The target is a bacterial PUA domain-containing protein.

Target sequence: LKTKGSMMIDTGAVAALHLGKSLLSVGVTGIEGDFHKGDAICILNTDKHEIARGLTNYAASDAKKIMGHKSSAFENILGYGGCAEMIHRDDLVLHAGKKS

Starting binder sequence: SERERASFEEAIASARAEGITVSVERVRDYLRRSIASRRVPPRIRRVHTRVLARLEREHGDRETVSLADVYALLFREALREGGIRFADLFGPQ

Folding the sequences together gives this model.
């Protein structure tokens, strides 16, 4: 599965993902690439290591606007109401820590 | 140190502000895998062992627990151990 970009996330978000939670925009600290809703993207920790992949609920332009913000702010920022999660846990796969 | 403390406090505050809850069974499972893993450093294994015991005493009969409370348990035990940042506690097993 090819990815169309990446999201860098903070350490709290990394922990939450390991505990079975969805990726929330408040934990996103960086966005790279030009992607659309439903595209596969890489999820990077603060050291820029890929720890997961997932299907984004937001295109890159909207993701950049809402990163760092709570879902309660999305309608004010975007002009429309959308998914609370940046990537839903059902659409996210953590890597097992294998080398290669 | 001040940086170690700050990392935990930021995670706790964020989790509390968002009102995030997590399955007790998912936390239990994560801690058990960490404790059993040969790839986990001994200092981290000790912290996770103590946190699992405390989780069971305080929340073991519940279906869910606040994520902030989980992070607070980790912070308490990491302080006892010393030299541990929040990021050290989560990773592949």
């Amino acid at each position: 599965l090819k990815t169309k970009g990446s999201m860098m996330i903070d350490t709290g978000a990394v922990a939450a993902l390991h505990l079975g939670k969805s990726l929330l925009s408040v934990g996103v600290t960086g966005i790279e690439g030009d992607f659309h809703k439903g595209d596969a993207i890489c999820i990077l920790n603060t050291d820029k290591h890929e720890i997961a992949r997932g299907l984004t609920n937001y295109a890159a332009s909207d993701a950049k606007k809402i990163m760092g913000h709570k879902s309660s702010a999305f309608e004010n920022i975007l002009g429309y109401g959308g998914c609370a999660e940046m990537i839903h846990r059902d659409d996210l796969v953590l890597h097992a820590g294998k080398k290669s | 140190s001040e940086r170690e403390r700050a990392s935990f406090e930021e995670a706790i505050a964020s989790a509390r502000a968002e009102g995030i809850t997590v399955s007790v069974e998912r936390v239990r499972d994560y801690l058990r895998r960490s404790i059993a893993s040969r790839r986990v450093p001994p200092r981290i294994r000790r912290v996770h062992t103590r946190v699992l015991a405390r989780l069971e005493r305080e929340h073991g009969d519940r279906e869910t627990v606040s994520l902030a409370d989980v992070y607070a348990l980790l912070f308490r035990e990491a302080l006892r151990e010393g030299g541990i940042r929040f990021a050290d506690l989560f990773g592949p097993q």

All structures and outcomes described here are computed predictions, and none has been measured in an experiment.

What's the binding verdict on A to D at position 17, in the binder's first helix?

Prediction: Indifferent, with no real change in binding. A17 only grazes the target's K70, whereas D17 forms a backbone hydrogen bond with it. The extra bond brings no evident benefit, so the starting design remains the parent sequence, the best so far and the base for the next variant.

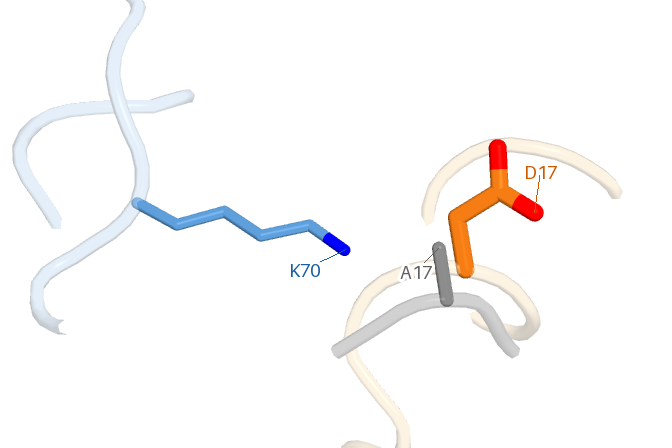
A to D at position 17 beside the target's K70, with the old side chain in gray, the new one in orange and the target in blue. Throughout, dashed lines are the polar contacts of just the one model drawn; the text follows the consensus of the predictions, so the two can differ.

Do R to A at position 26, F to Y at position 90 and G to N at position 91 together make the binder–target association less stable?

Prediction: Yes, the modelled association is far less stable, and the variant has no reliable placement on the target. In the parent, loop residue F90 rests against the target's A15, H18 and L19, while its neighbor G91 and R26 in helix 2 make only glancing contact. A hydroxyl may be awkward on that largely nonpolar patch, but no single mutation can be blamed. All three are dropped.

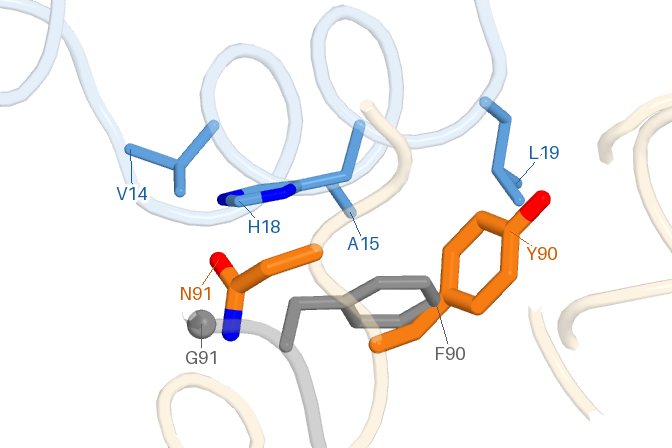
F to Y at position 90 and G to N at position 91, overlaid on the parent's pose, with the target's V14, A15, H18 and L19.

True or false: the variant with E to L at position 18 binds the target less tightly than the parent sequence does.

Prediction: False; it is expected to bind more tightly. Both side chains reach from helix 1 to the target's V26 and K70, and the binder's R26 now also lies against the target's G20. Leucine probably suits the valine and the hydrocarbon stem of the lysine better than a carboxylate does. L18 enters the parent sequence.

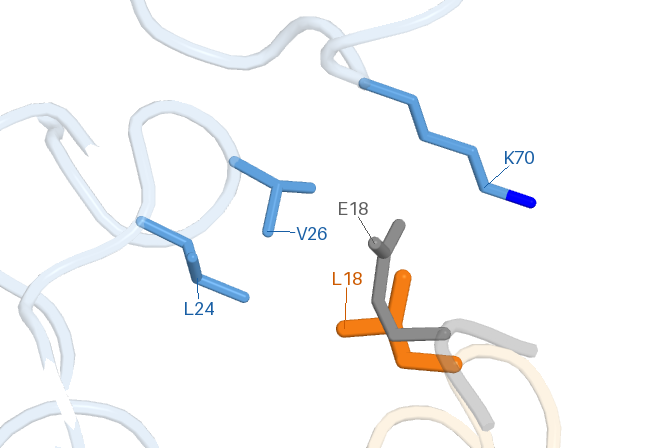
E to L at position 18, with the target's L24, V26 and K70.

Should R to F at position 39 be avoided?

Prediction: Yes, computed binding drops. From a binder loop, R39 hydrogen-bonds to the backbone of the target's G97 and leans on K98, whereas F39 merely brushes G97. An exposed stretch of backbone probably favors a flexible hydrogen-bond donor over a nonpolar ring. R39 stays.

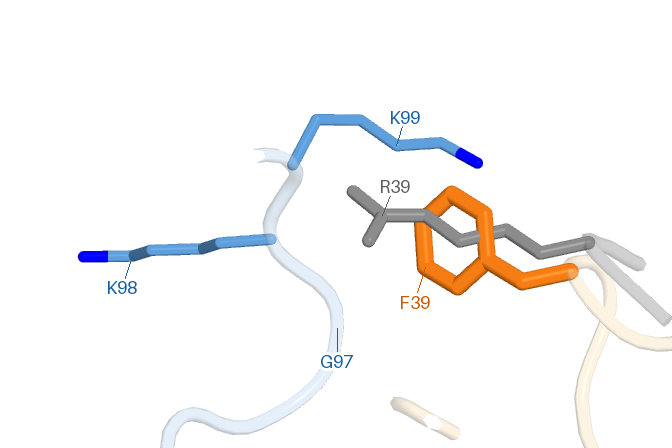
R to F at position 39, with the target's G97, K98 and K99.

If G to P at position 91 were made, would you call the result a stronger or weaker binder?

Prediction: Weaker. Both residues make only faint contact with the target's H18, so the contacts do not explain the loss. Proline may restrict the binder loop that holds F90 against the target. The parent keeps G91.

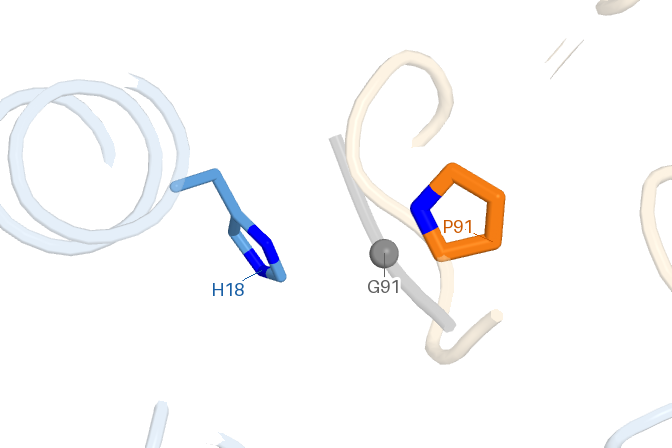
G to P at position 91, near the target's H18.

What's the binding verdict on T to E at position 21?

Prediction: Indifferent, with binding much as before. This residue in the binder's first strand makes a backbone hydrogen bond to the target's K21, and glutamate preserves it. The binder's R26 slips off the target's L19 and G20 at no apparent net cost. The mutation is not carried forward.

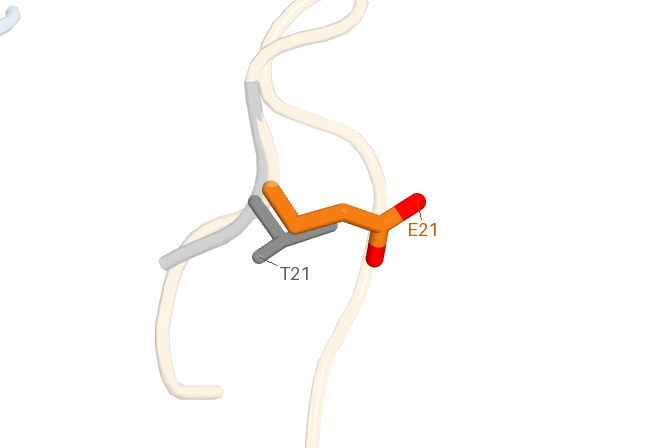
T to E at position 21, with no target residue close enough to be drawn.

Does T to S at position 21 make the association less stable?

Prediction: No, modelled stability is about the same. Serine also retains the backbone hydrogen bond to the target's K21. With threonine, glutamate and serine faring alike, this position seems to contribute mainly through its backbone. T21 remains in the parent.

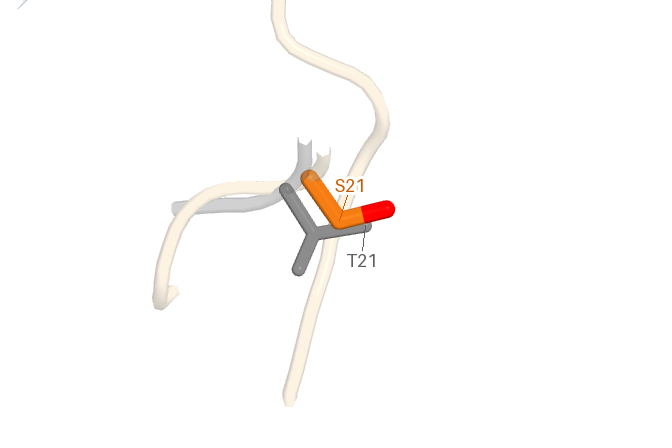
T to S at position 21, with no target residue near enough to appear.

True or false: the variant with Y to V at position 30 binds less tightly than the parent sequence does.

Prediction: True; it is expected to bind far less tightly, and no trustworthy pose emerges. Y30 extends from the binder's second helix to cover the target's H18 and L19. Valine is also hydrophobic, but it is probably too short to replace that broad ring. Y30 is kept.

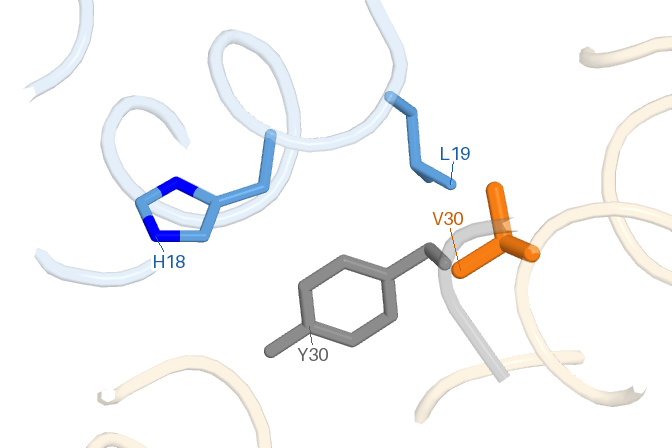
Y to V at position 30, with the target's H18 and L19.

Should the combination of I to L at position 20, R to A at position 26 and F to V at position 86 be avoided?

Prediction: Yes, computed binding falls sharply, and the binder's position becomes uncertain. In the parent, loop residue I20 touches the target's K21, R26 lies along L19 and G20, and loop residue F86 covers T11 and A15. Shrinking two side chains while reshaping a third may remove too much packing, though their separate effects are unknown. The parent is unchanged.

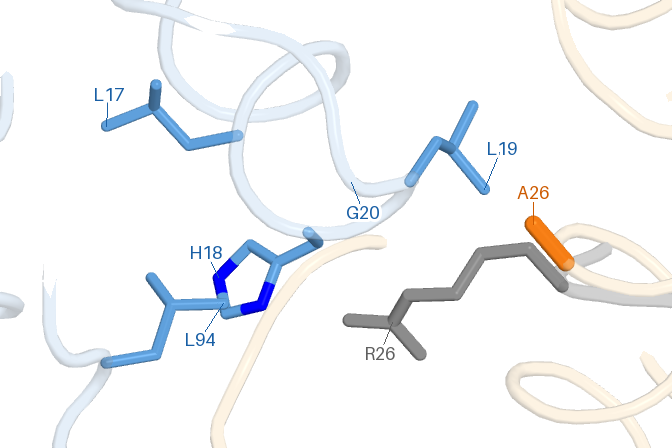
R to A at position 26, with the target's L17, H18, L19, G20 and L94.

If F to Q at position 86 were made, would the result be a stronger or weaker binder?

Prediction: Much weaker, with no dependable arrangement of the two chains. F86 sits on the target's T11 and A15, small helical residues whose methyl groups offer a ring somewhere to rest. Polar glutamine is probably a poor substitute, and the earlier combination containing V86 is also consistent with a need for a large nonpolar group. F86 stays.

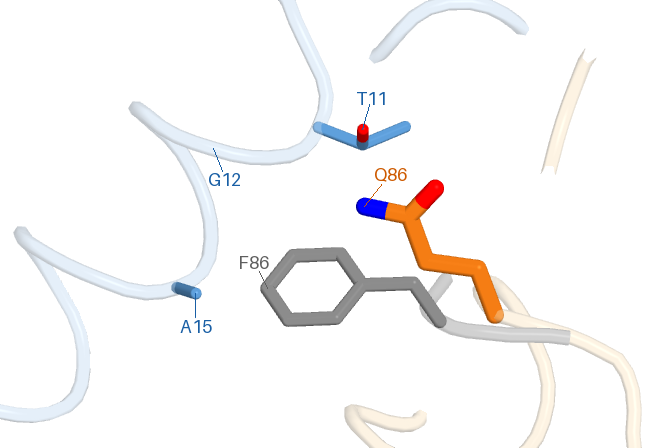
F to Q at position 86, overlaid on the parent's pose, with the target's T11, G12 and A15.

What's the binding verdict on Y to F at position 71?

Prediction: Favorable, with stronger binding expected. Y71, in the binder's fourth helix, hydrogen-bonds to the backbone of the target's G12 and A16 and presses against A15. F71 gives up the bonds but keeps the A15 contact. The ring seems to be what matters, and the bonds may not repay the cost of taking a hydroxyl out of water. F71 joins the parent sequence.

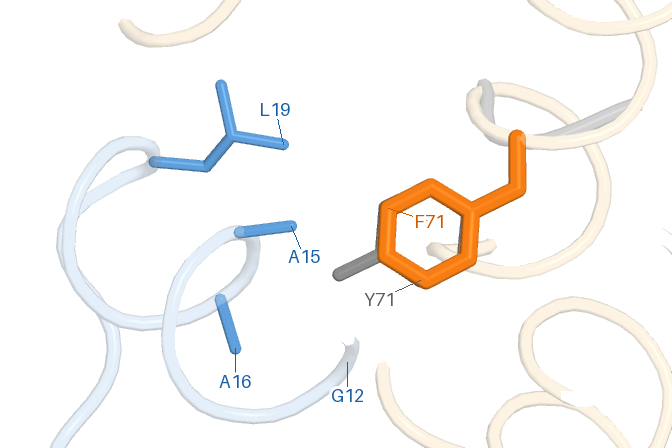
Y to F at position 71, with the target's G12, A15, A16 and L19.

Does I to F at position 20 make the association less stable?

Prediction: Yes, the modelled association becomes less stable. I20 rests on the target's K21, while F20 contacts L24 instead, and the binder's R26 loses its packing against the target's L19. With the neighbors it has in this parent, the ring seems to trade contacts without improving the fit. The parent retains I20.

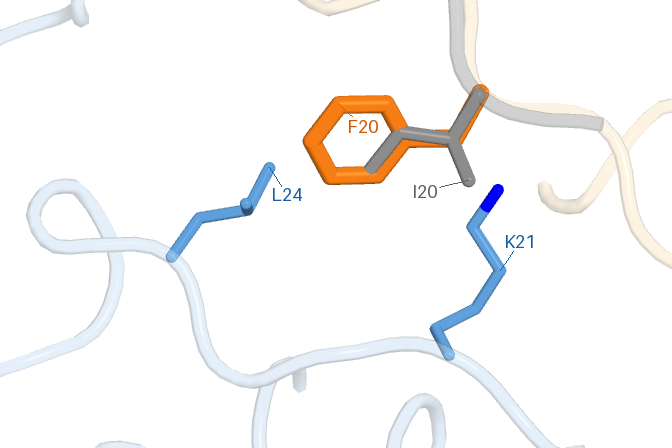
I to F at position 20, with the target's K21 and L24.

True or false: the variant with L to Q at position 18, I to F at position 20 and R to V at position 26 binds less tightly than the parent sequence does.

Prediction: False; it is expected to bind far more tightly. Where L18 lay against the target's V26 and K70, Q18 hydrogen-bonds to the backbone of G12 and touches A13. F20 spans the target's A16, K21 and L24, where I20 reached only K21. The binder's V26 keeps the contact with the target's L19 but gives up R26's packing on G20 and its hydrogen bond to the H18 backbone. Elsewhere, the binder's S14 gains a hydrogen bond to the target's D10, and F71 settles against G12.

Since F20 alone is unfavorable, the mutations appear to cooperate, and none can be credited separately from this variant. All three pass into the parent sequence.

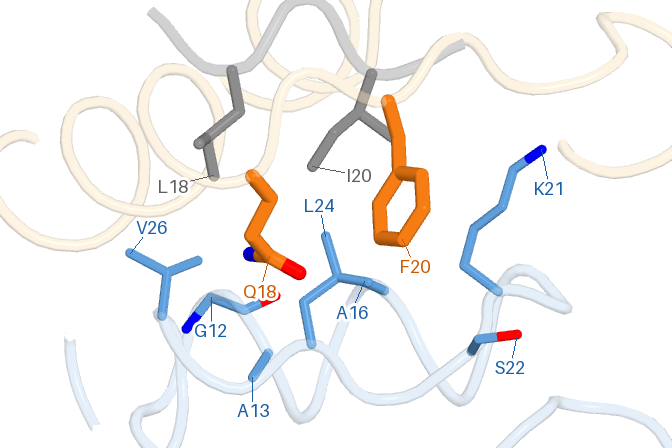
L to Q at position 18 and I to F at position 20, with the target's G12, A13, A16, K21, S22, L24 and V26.

Should F to W at position 20 be avoided?

Prediction: Yes, computed binding drops steeply. W20 touches the same target residues as F20, namely A16, K21 and L24, and the binder's L67 gains contact with A16. However, the hydrogen bonds from the binder's S14 to D10 and from Q18 to G12 vanish, and its V22 leaves K21. The larger ring probably pushes its neighbors out of place. F20 is kept.

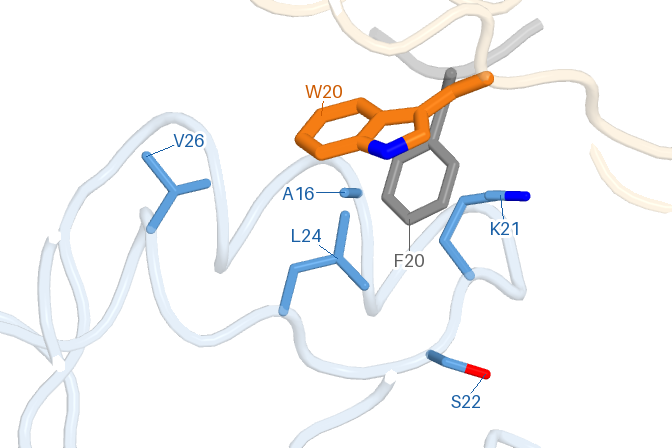
F to W at position 20, with the target's A16, K21, S22, L24 and V26.

If Q to A at position 18 were made, would you call the result a stronger or weaker binder?

Prediction: Much weaker. Alanine loses glutamine's hydrogen bond to the target's G12 backbone and its packing against A13, and only skims L24. In this arrangement, the position seems to need both the reach and the polar tip of glutamine, although alanine removes the two at once. Q18 remains.

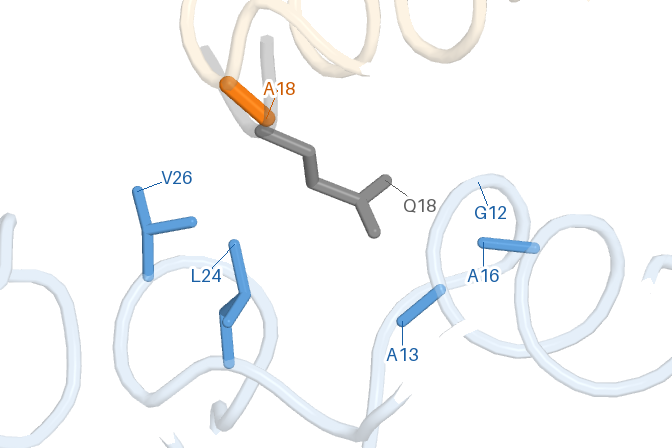
Q to A at position 18, with the target's G12, A13, A16, L24 and V26.

What's the binding verdict on F to I at position 20?

Prediction: Unfavorable, with far weaker binding expected. I20 still touches the target's K21 and L24 but misses A16. The binder's S14 and Q18 lose their hydrogen bonds, and F71 leaves G12. Instead, Q18 lies on the target's V26 and the binder's A17 makes a backbone hydrogen bond with K70, recalling earlier designs. Phenylalanine therefore appears to support the newer arrangement, but has that advantage only in the company of Q18 and V26 on the binder. F20 stays.

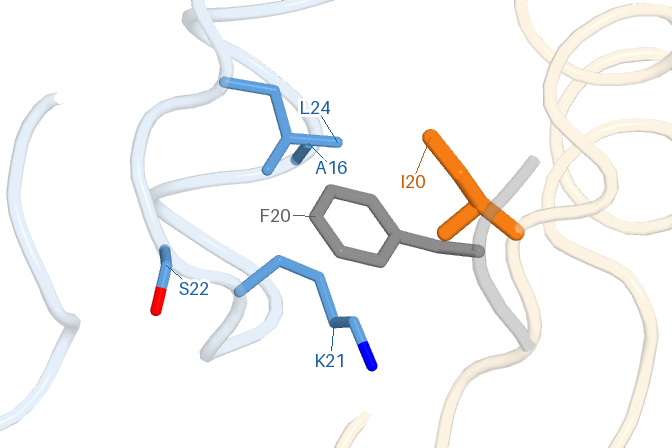
F to I at position 20, with the target's A16, K21, S22 and L24.

Does F to R at position 71 make the association less stable?

Prediction: Yes, the modelled association is far less stable, and the binder has no convincing pose. F71 lies on the target's G12 and A15, which offer no acidic partner for arginine. Burying a charge there is probably costly, in keeping with the preference for phenylalanine over tyrosine. The parent keeps F71.

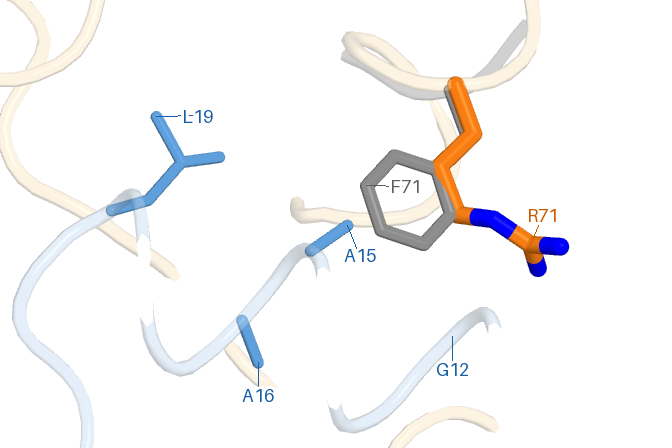
F to R at position 71, overlaid on the parent's pose, with the target's G12, A15, A16 and L19.

The best design overall carries E to Q at position 18, I to F at position 20, R to V at position 26 and Y to F at position 71. It is predicted to bind far better than the starting design, and its interface is modelled with confidence.

Final binder sequence: SERERASFEEAIASARAQGFTVSVEVVRDYLRRSIASRRVPPRIRRVHTRVLARLEREHGDRETVSLADVFALLFREALREGGIRFADLFGPQ

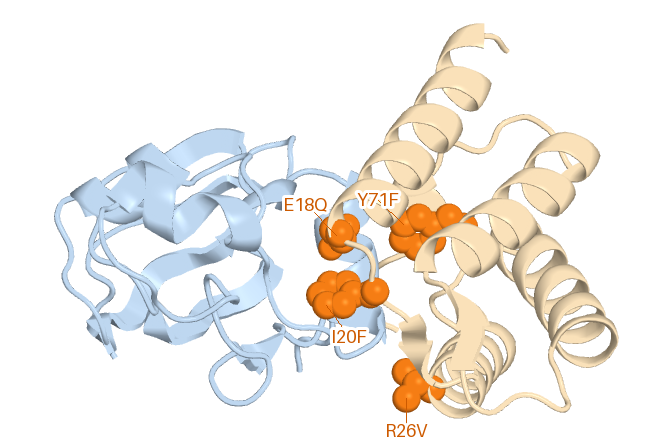
The whole final complex, with the target in pale blue, the binder in pale orange and the side chains that differ from the start as orange spheres.

The predictions favor a binder that covers the target's helical face from T11 to L19 with aromatic rings: F86 on T11 and A15, F71 on G12 and A15, Y30 on H18 and L19, and F90 on A15, H18 and L19, though F90 is never changed alone. Beside them, the favored set is F20 across the target's A16, K21 and L24, Q18 bonded to the G12 backbone, and V26 against L19. These are best taken together, since the ring at position 20 depends on its setting and the valine's own contribution is unknown. The binder's S14 adds a hydrogen bond to D10, while position 21 bonds through its backbone and accepts threonine, serine or glutamate.

The predictions disfavor shrinking Y30 or Q18, a polar side chain at position 86, and a hydroxyl or especially a positive charge at position 71. They also argue against phenylalanine in place of R39, proline at position 91, and either tryptophan or isoleucine at position 20 once Q18 and V26 are present.